Q: What is the target, and where is its binding site?

A: It is a DUF2528 family protein from Gilliamella, possibly a single domain. The site combines strands, helices and adjoining loops. All structures and effects on binding here are computed, not measured.

Q: The target sequence is: MSKKTYELNWYGSFFITIQLDHEKDIEQIFKEMNEYWGGCEDRLRKYNDNITYVGLKLIAERAFYLIVQDLTSVEELRSKIKDEEGFWDIDEKQGIKIIDYYWSGLDDFGITITEVGND

The starting nanobody, numbered sequentially along its chain, is: QVQLQESGGGLVQAGGSLRLSCTASGRTLSISAMGWFRQAPGKEREFVATVGWGRDYTDYADSVKGRFTISRDNAKNTVYLQMNSLKPEDTAVYYCAASEIGGVTDEGYYLYWGQGTQVTVSS

In silico complex, binder last:
Amino acid sequence: MSKKTYELNWYGSFFITIQLDHEKDIEQIFKEMNEYWGGCEDRLRKYNDNITYVGLKLIAERAFYLIVQDLTSVEELRSKIKDEEGFWDIDEKQGIKIIDYYWSGLDDFGITITEVGND
Amino acid sequence: QVQLQESGGGLVQAGGSLRLSCTASGRTLSISAMGWFRQAPGKEREFVATVGWGRDYTDYADSVKGRFTISRDNAKNTVYLQMNSLKPEDTAVYYCAASEIGGVTDEGYYLYWGQGTQVTVSS
Repeated sequence: MSKKTYELNWYGSFFITIQLDHEKDIEQIFKEMNEYWGGCEDRLRKYNDNITYVGLKLIAERAFYLIVQDLTSVEELRSKIKDEEGFWDIDEKQGIKIIDYYWSGLDDFGITITEVGND
Repeated sequence: QVQLQESGGGLVQAGGSLRLSCTASGRTLSISAMGWFRQAPGKEREFVATVGWGRDYTDYADSVKGRFTISRDNAKNTVYLQMNSLKPEDTAVYYCAASEIGGVTDEGYYLYWGQGTQVTVSS
């Protein structure tokens, strides 16, 4: 099978697993998604001009946004992400499937307090 | 910015063993995988092994399965490559690499690279 699974880890607190079917034209989908939003050339440069890397990072970031907004099941996340502008083709039938995620919650973001000067 | 430093290379006779180490420093919190690639003279760099940061997983190139073992020590931000039953065709510069994406074997997913350590296996 041409399907490969990728895991993204964000600060040890958020993990998402995404499956890509490389027999589908997933790179074209990621190219169009990246170009829909501003800064597409900067994102490519940041990630070795690897459009698949860019696509995976964009999906993970949007998924996290949706999860923190309204705690949701993986099934609901798969549905909601397709309603997001530029993410319309993030769909199992197109070869892109969110498998699972884990998020330990806001308490793990490590918020710190620093007193700033009064001078 | 992630800095990777390899160690443990050297000269060894065929059938022998070596253990490579790679220590990560700097902004390491986003690292999801660390692994090893190698480049023999006149050849393209190839994948050797990778180990996951968040979930325990490992993957190996077919040419080293059963002979090499990758492991990690999260407390030290260090990965190891135990290389057993070494063959002359294992002679290469071995590079440590790190990715923010786990489950990847293509070098294009690895953003951070060490300078490499030479492994020479004599017959």

Can G108->S, in the binder's CDR3, be regarded as beneficial in the predictions?

A: Yes, it is predicted to help. The starting design has no reliable pose, whereas S108 hydrogen-bonds to target N50 and rests against it, while its backbone bonds to target N48. A small polar side chain seems to suit this loop. The variant becomes the parent sequence, the best so far, on which further changes are made.

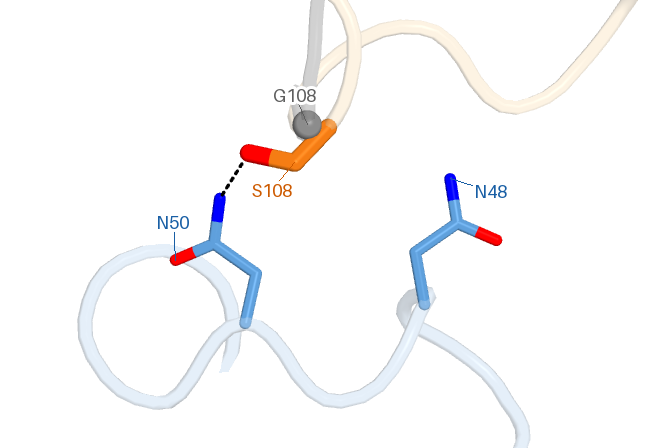
G108->S beside target N48 and N50, with the old side chain gray, the new one orange and target residues blue. The close-ups each come from a single predicted structure, whose polar contacts are dashed; only those that persist from model to model count as bonds in the text.

Q: Is E100->N, also in CDR3, predicted to bind worse than the parent sequence?

A: Yes, far worse. E100 forms a salt bridge with target K57. Asparagine is shorter and neutral, which probably explains why the model no longer settles on a pose. E100 stays.

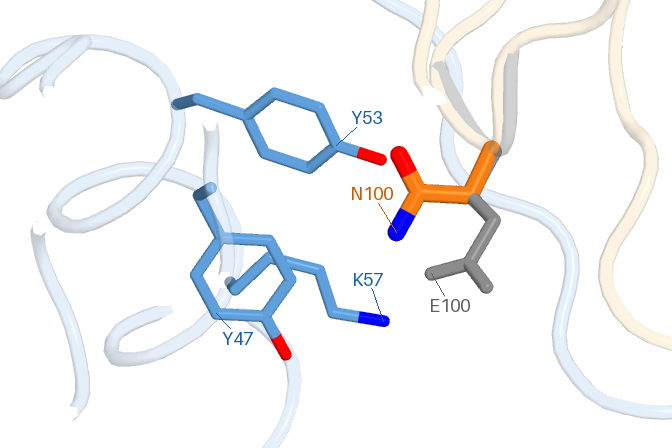
E100->N laid onto the earlier pose, with target Y47, Y53 and K57.

Q: Should I expect G54->Y/E100->M to boost binding?

A: No, expect a steep decline and an uncertain pose. G54, in CDR2, only grazes target E7 and F15. Methionine cannot replace E100's salt bridge, a plausible cause, though this step cannot separate the two changes. Neither is kept.

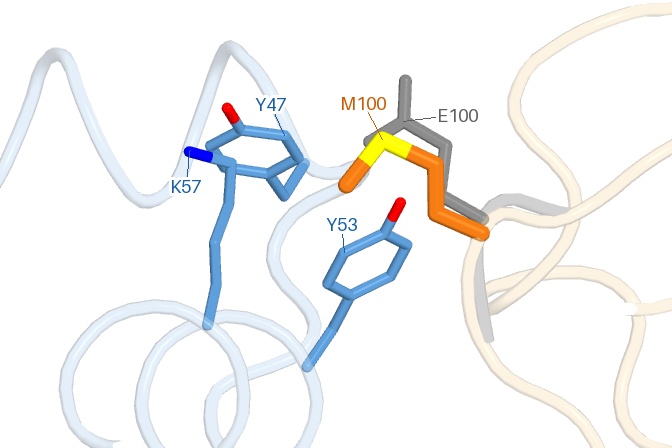
E100->M near target Y47, Y53 and K57.

Q: Does G103->N/S108->Q count as beneficial in the model?

A: No, it is predicted to be detrimental, and the placement becomes unreliable. G103, in CDR3, merely brushes target K4 and T5. Glutamine may be too long to reproduce serine's bond to target N50, or the loop may need glycine's flexibility at 103. Both are dropped.

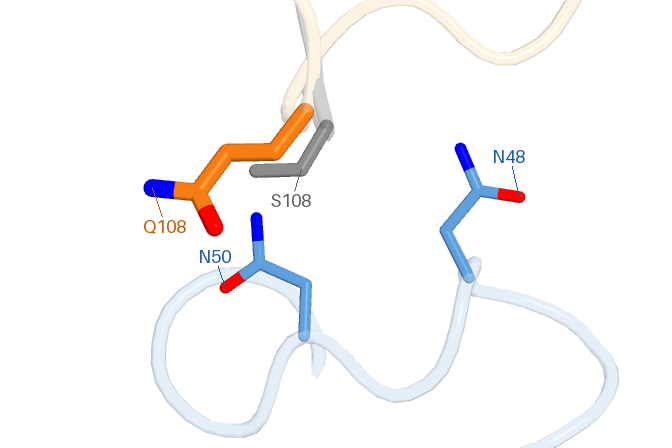
S108->Q beside target N48 and N50.

Q: Is Y109->Q, in CDR3, a weaker predicted binder than the parent sequence?

A: Yes, much weaker, with no dependable pose. The tyrosine ring lies against target Y6, N50, T52 and Y53. A flexible, polar glutamine presumably cannot replace that broad surface, so it is not adopted.

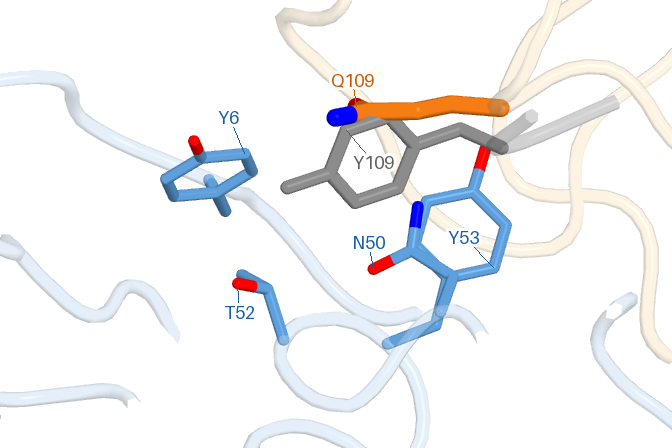
Y109->Q amid target Y6, N50, T52 and Y53.

Q: Should I expect a boost from G103->I/Y109->D?

A: No, expect a large drop, again without a settled pose. Aspartate removes the ring and puts a charge beside the target's tyrosines, while isoleucine adds bulk where glycine hardly reaches the target. Either could contribute, and both are discarded.

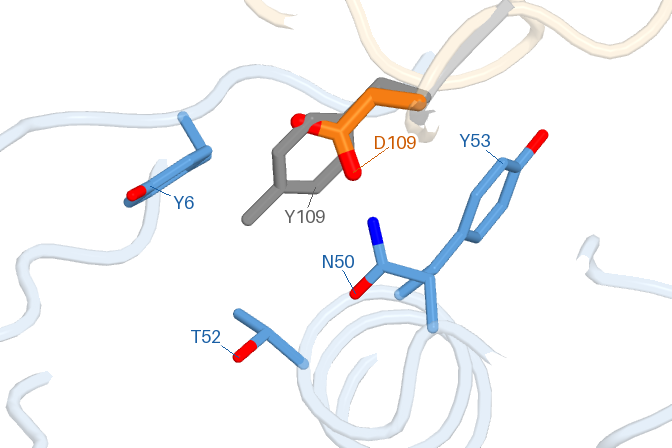
Y109->D laid onto the earlier pose, with target Y6, N50, T52 and Y53.

Q: Is S108->P/Y109->A beneficial for modelled engagement?

A: No, it is predicted to be strongly detrimental, leaving the pose unresolved. Proline has neither serine's hydroxyl nor a backbone NH to offer target N48 and N50, and alanine leaves little to lean on target Y6 and Y53. The parent sequence stands.

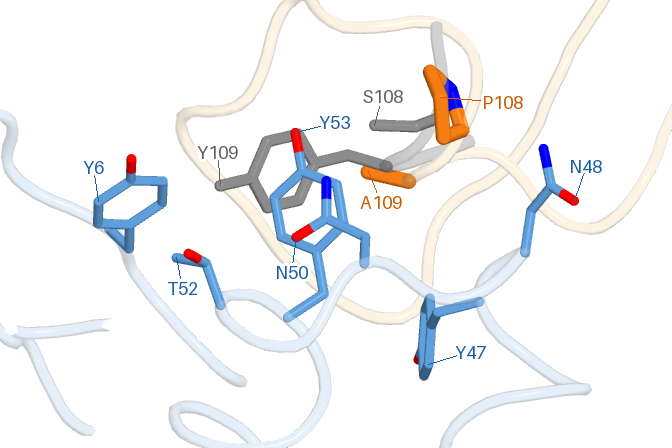
S108->P/Y109->A with target Y6, Y47, N48, N50, T52 and Y53.

Q: Does G102->L/Y109->F bind worse than the parent sequence in the model?

A: No, it is predicted to be far better, and both changes carry forward. L102, in CDR3, preserves glycine's backbone bond to target E7 and adds side-chain contact with it. F109 touches the same residues as tyrosine, suggesting that the hydroxyl is dispensable. Binder E100 gains hydrogen bonds to target Y53 and the N9 backbone, while binder I101 and L111 lose touch with target L56 and N48, respectively. Neither change can take sole credit.

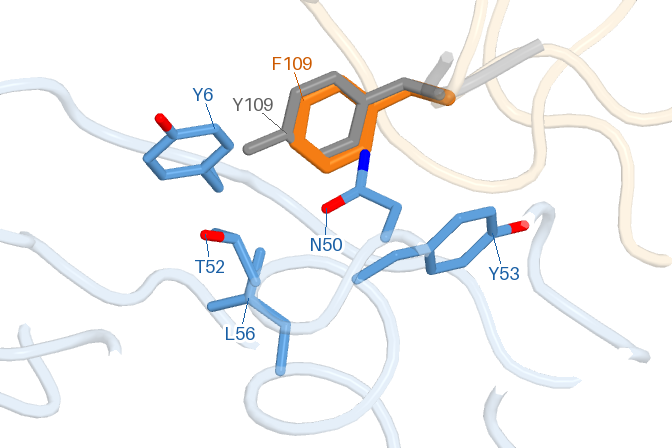
Y109->F amid target Y6, N50, T52, Y53 and L56.

Q: Should I expect R55->Y, in CDR2, to strengthen binding?

A: No, expect a sharp decline. R55 lies along target E7 and forms a salt bridge with it. Tyrosine cannot supply the positive charge, which likely explains why the pose becomes uncertain. R55 stays.

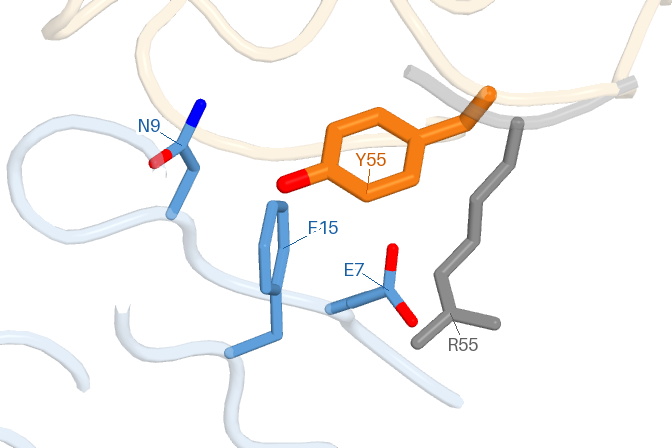
R55->Y laid onto the earlier pose, with target E7, N9 and F15.

Q: Can L111->Y, in CDR3, be regarded as a predicted benefit?

A: No, it is computed to be highly detrimental, with no trustworthy pose. Leucine nestles against target Y47 and Y53, where a larger, rigid ring may fit poorly. Leucine is retained.

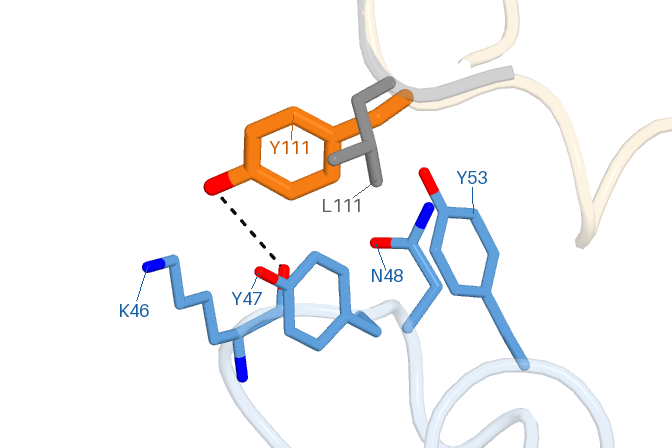
L111->Y near target K46, Y47, N48 and Y53.

Q: Is L29->Y, in CDR1, worse at binding in the predictions?

A: No, the two are comparable in the model. Both side chains rest on target Y11, but the variant lacks leucine's backbone bonds to target N9 and G12. The contacts do not show why that costs so little. L29 remains.

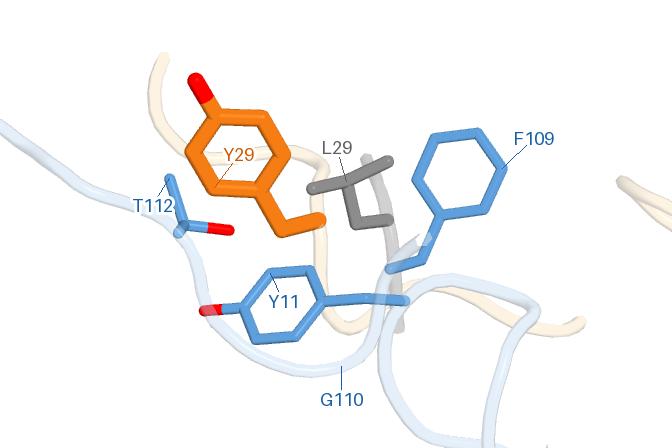
L29->Y with the target's Y11, F109, G110 and T112.

Q: Should I expect G54->F to boost binding?

A: Yes, a boost is predicted, and F54 joins the parent sequence. Glycine makes no lasting contact here, whereas the ring covers target N9, G12 and F15, apparently filling unused space. Bonding to target N9 shifts too: binder S32 gains a hydrogen bond, while L29 and E100 lose their backbone bonds to it. The earlier tyrosine at 54 came with the loss of E100, so it says little about rings here.

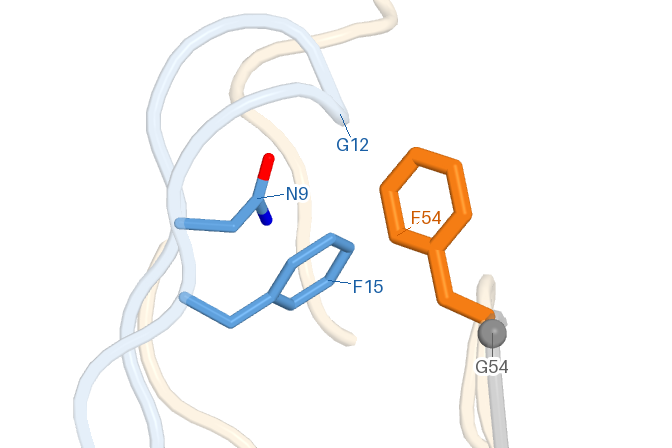
G54->F beside target N9, G12 and F15.

Q: Is M34->I/L102->G beneficial according to the model?

A: No, it is predicted to be detrimental and is set aside. Position 34, in CDR1, makes no steady target contact either way. G102 keeps the backbone bond to target E7 but gives up leucine's side-chain contact. Binder E100 loses its bond to target Y53, although I101 regains target L56. This hints that L102 is useful, but M34->I could share the blame.

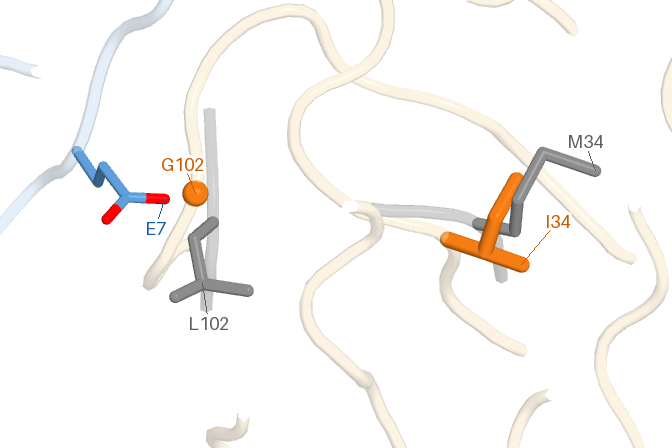
M34->I/L102->G, with target E7.

Q: Is L111->T predicted to bind worse than the parent sequence?

A: Yes, worse. Threonine still touches target Y53 but no longer Y47. It is probably too short and polar to span both rings as leucine does, so L111 stays.

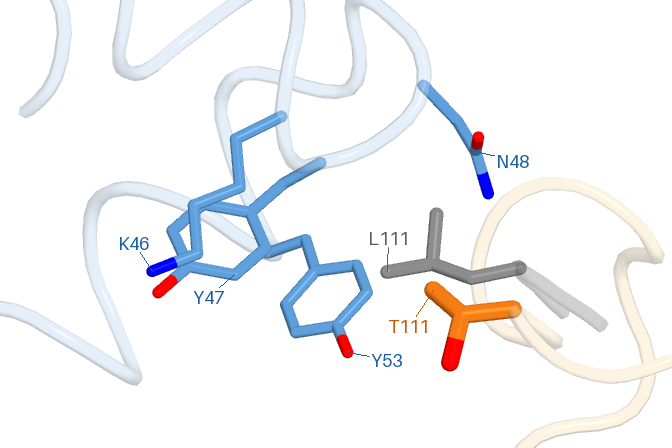
L111->T near target K46, Y47, N48 and Y53.

Q: Should I expect R27->L/Y110->H to improve binding?

A: Yes, a gain is predicted, and both are kept. R27, in CDR1, only skims target Y11, and leucine has no steady contact. H110, in CDR3, makes the same backbone bond to target N48 as tyrosine. These contacts do not explain the gain or show which change supplies it.

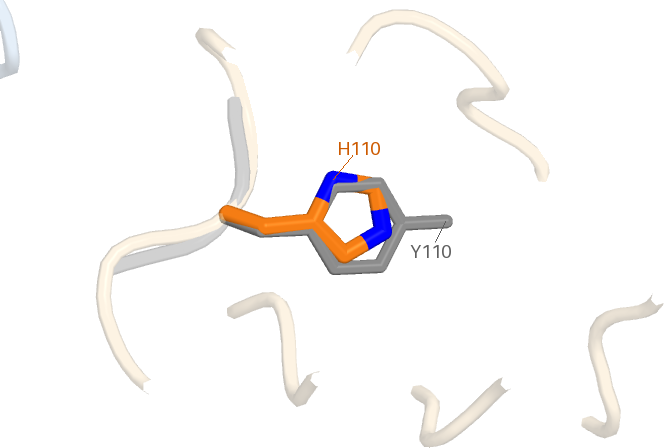
Y110->H, with no target residue close enough to be drawn.

Q: Can E100->D be regarded as beneficial in the model?

A: No, it is predicted to be inconsequential. Aspartate keeps the salt bridge to target K57 and the hydrogen bond to Y53, and also leans on Y53, while binder L29 loses a backbone bond to target Y11. Set beside the similarly sized asparagine, this suggests that charge matters more than length. E100 remains.

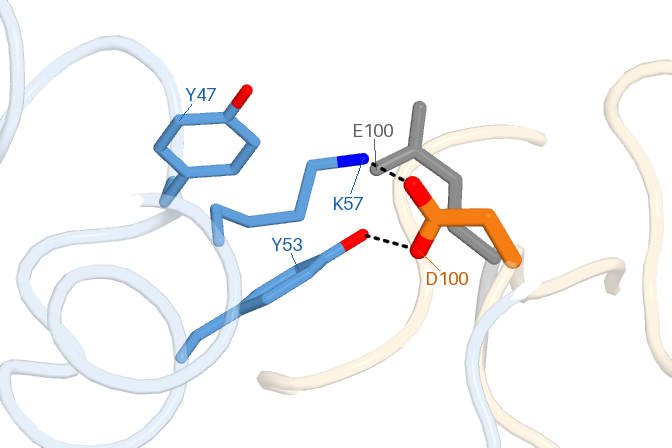
E100->D with target Y47, Y53 and K57.

Q: Is F109->H a poorer predicted binder than the parent sequence?

A: Yes, far poorer, and its pose is unreliable. F109 sits against target N50, T52 and Y53. Histidine is aromatic too, but smaller and more polar, so the patch seems to need a larger, more hydrophobic ring. F109 stays.

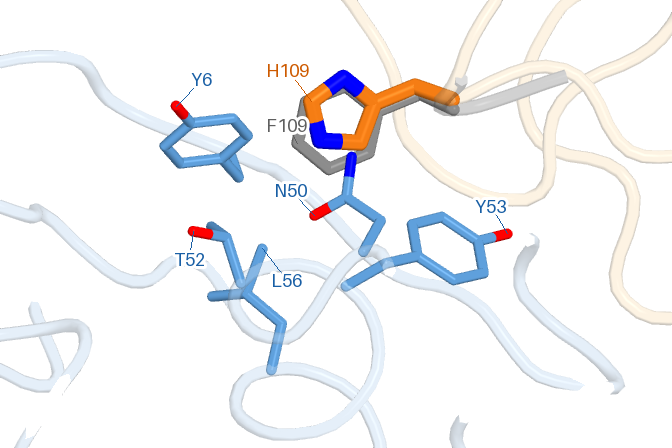
F109->H amid target Y6, N50, T52, Y53 and L56.

Q: Should I expect L111->F to boost binding?

A: No, expect a large decline. Phenylalanine keeps target Y47 and Y53 and adds N48, and binder E100 now leans on Y53. However, S108's backbone bond moves from target N48 to N50, and both S108 and F109 stop resting against N50. As may happen with tyrosine, the ring seems to displace its neighbors. It is not kept.

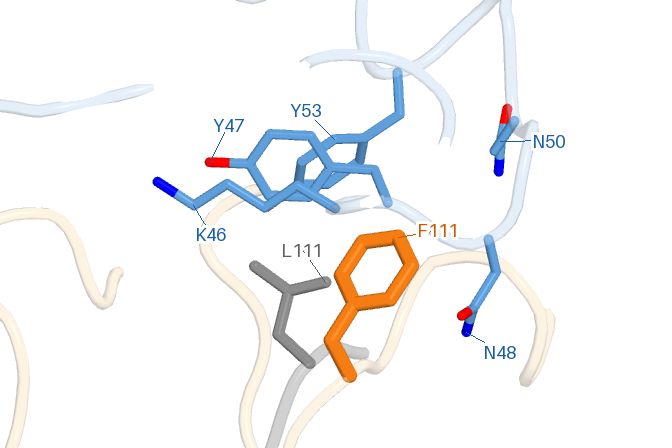
L111->F near target K46, Y47, N48, N50 and Y53.

Q: Which design is best overall?

A: The one carrying R27->L/G54->F/G102->L/G108->S/Y109->F/Y110->H. It is predicted to bind far better than the start, with a confidently modelled interface.

Its sequence is: QVQLQESGGGLVQAGGSLRLSCTASGLTLSISAMGWFRQAPGKEREFVATVGWFRDYTDYADSVKGRFTISRDNAKNTVYLQMNSLKPEDTAVYYCAASEILGVTDESFHLYWGQGTQVTVSS

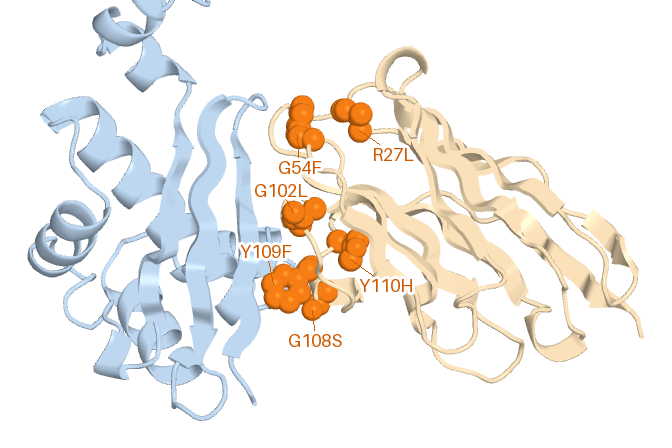
The final complex, with the target pale blue, the binder pale orange and side chains that differ from the start as orange spheres.

Q: What does this target want from a binder?

A: The predictions favor two charge pairs: an acid at binder 100 facing target K57, and arginine at 55 facing target E7. Near the target's helices and loop, they favor a small polar serine at 108 for N48 and N50, a phenyl ring at 109 against N50, T52 and Y53, and leucine at 111 across Y47 and Y53.

Along the strands, they favor phenylalanine at binder 54 over target N9, G12 and F15, and probably leucine at 102, whose backbone pairs with target E7. Binder I101 and V104 add hydrophobic contact with target Y6, binder I31 and S32 bond to N9, and position 29 accepts leucine or tyrosine against Y11.

They argue against neutralizing either charge, putting a smaller or more polar side chain at 109, or replacing leucine at 111 with a ring or a short polar residue.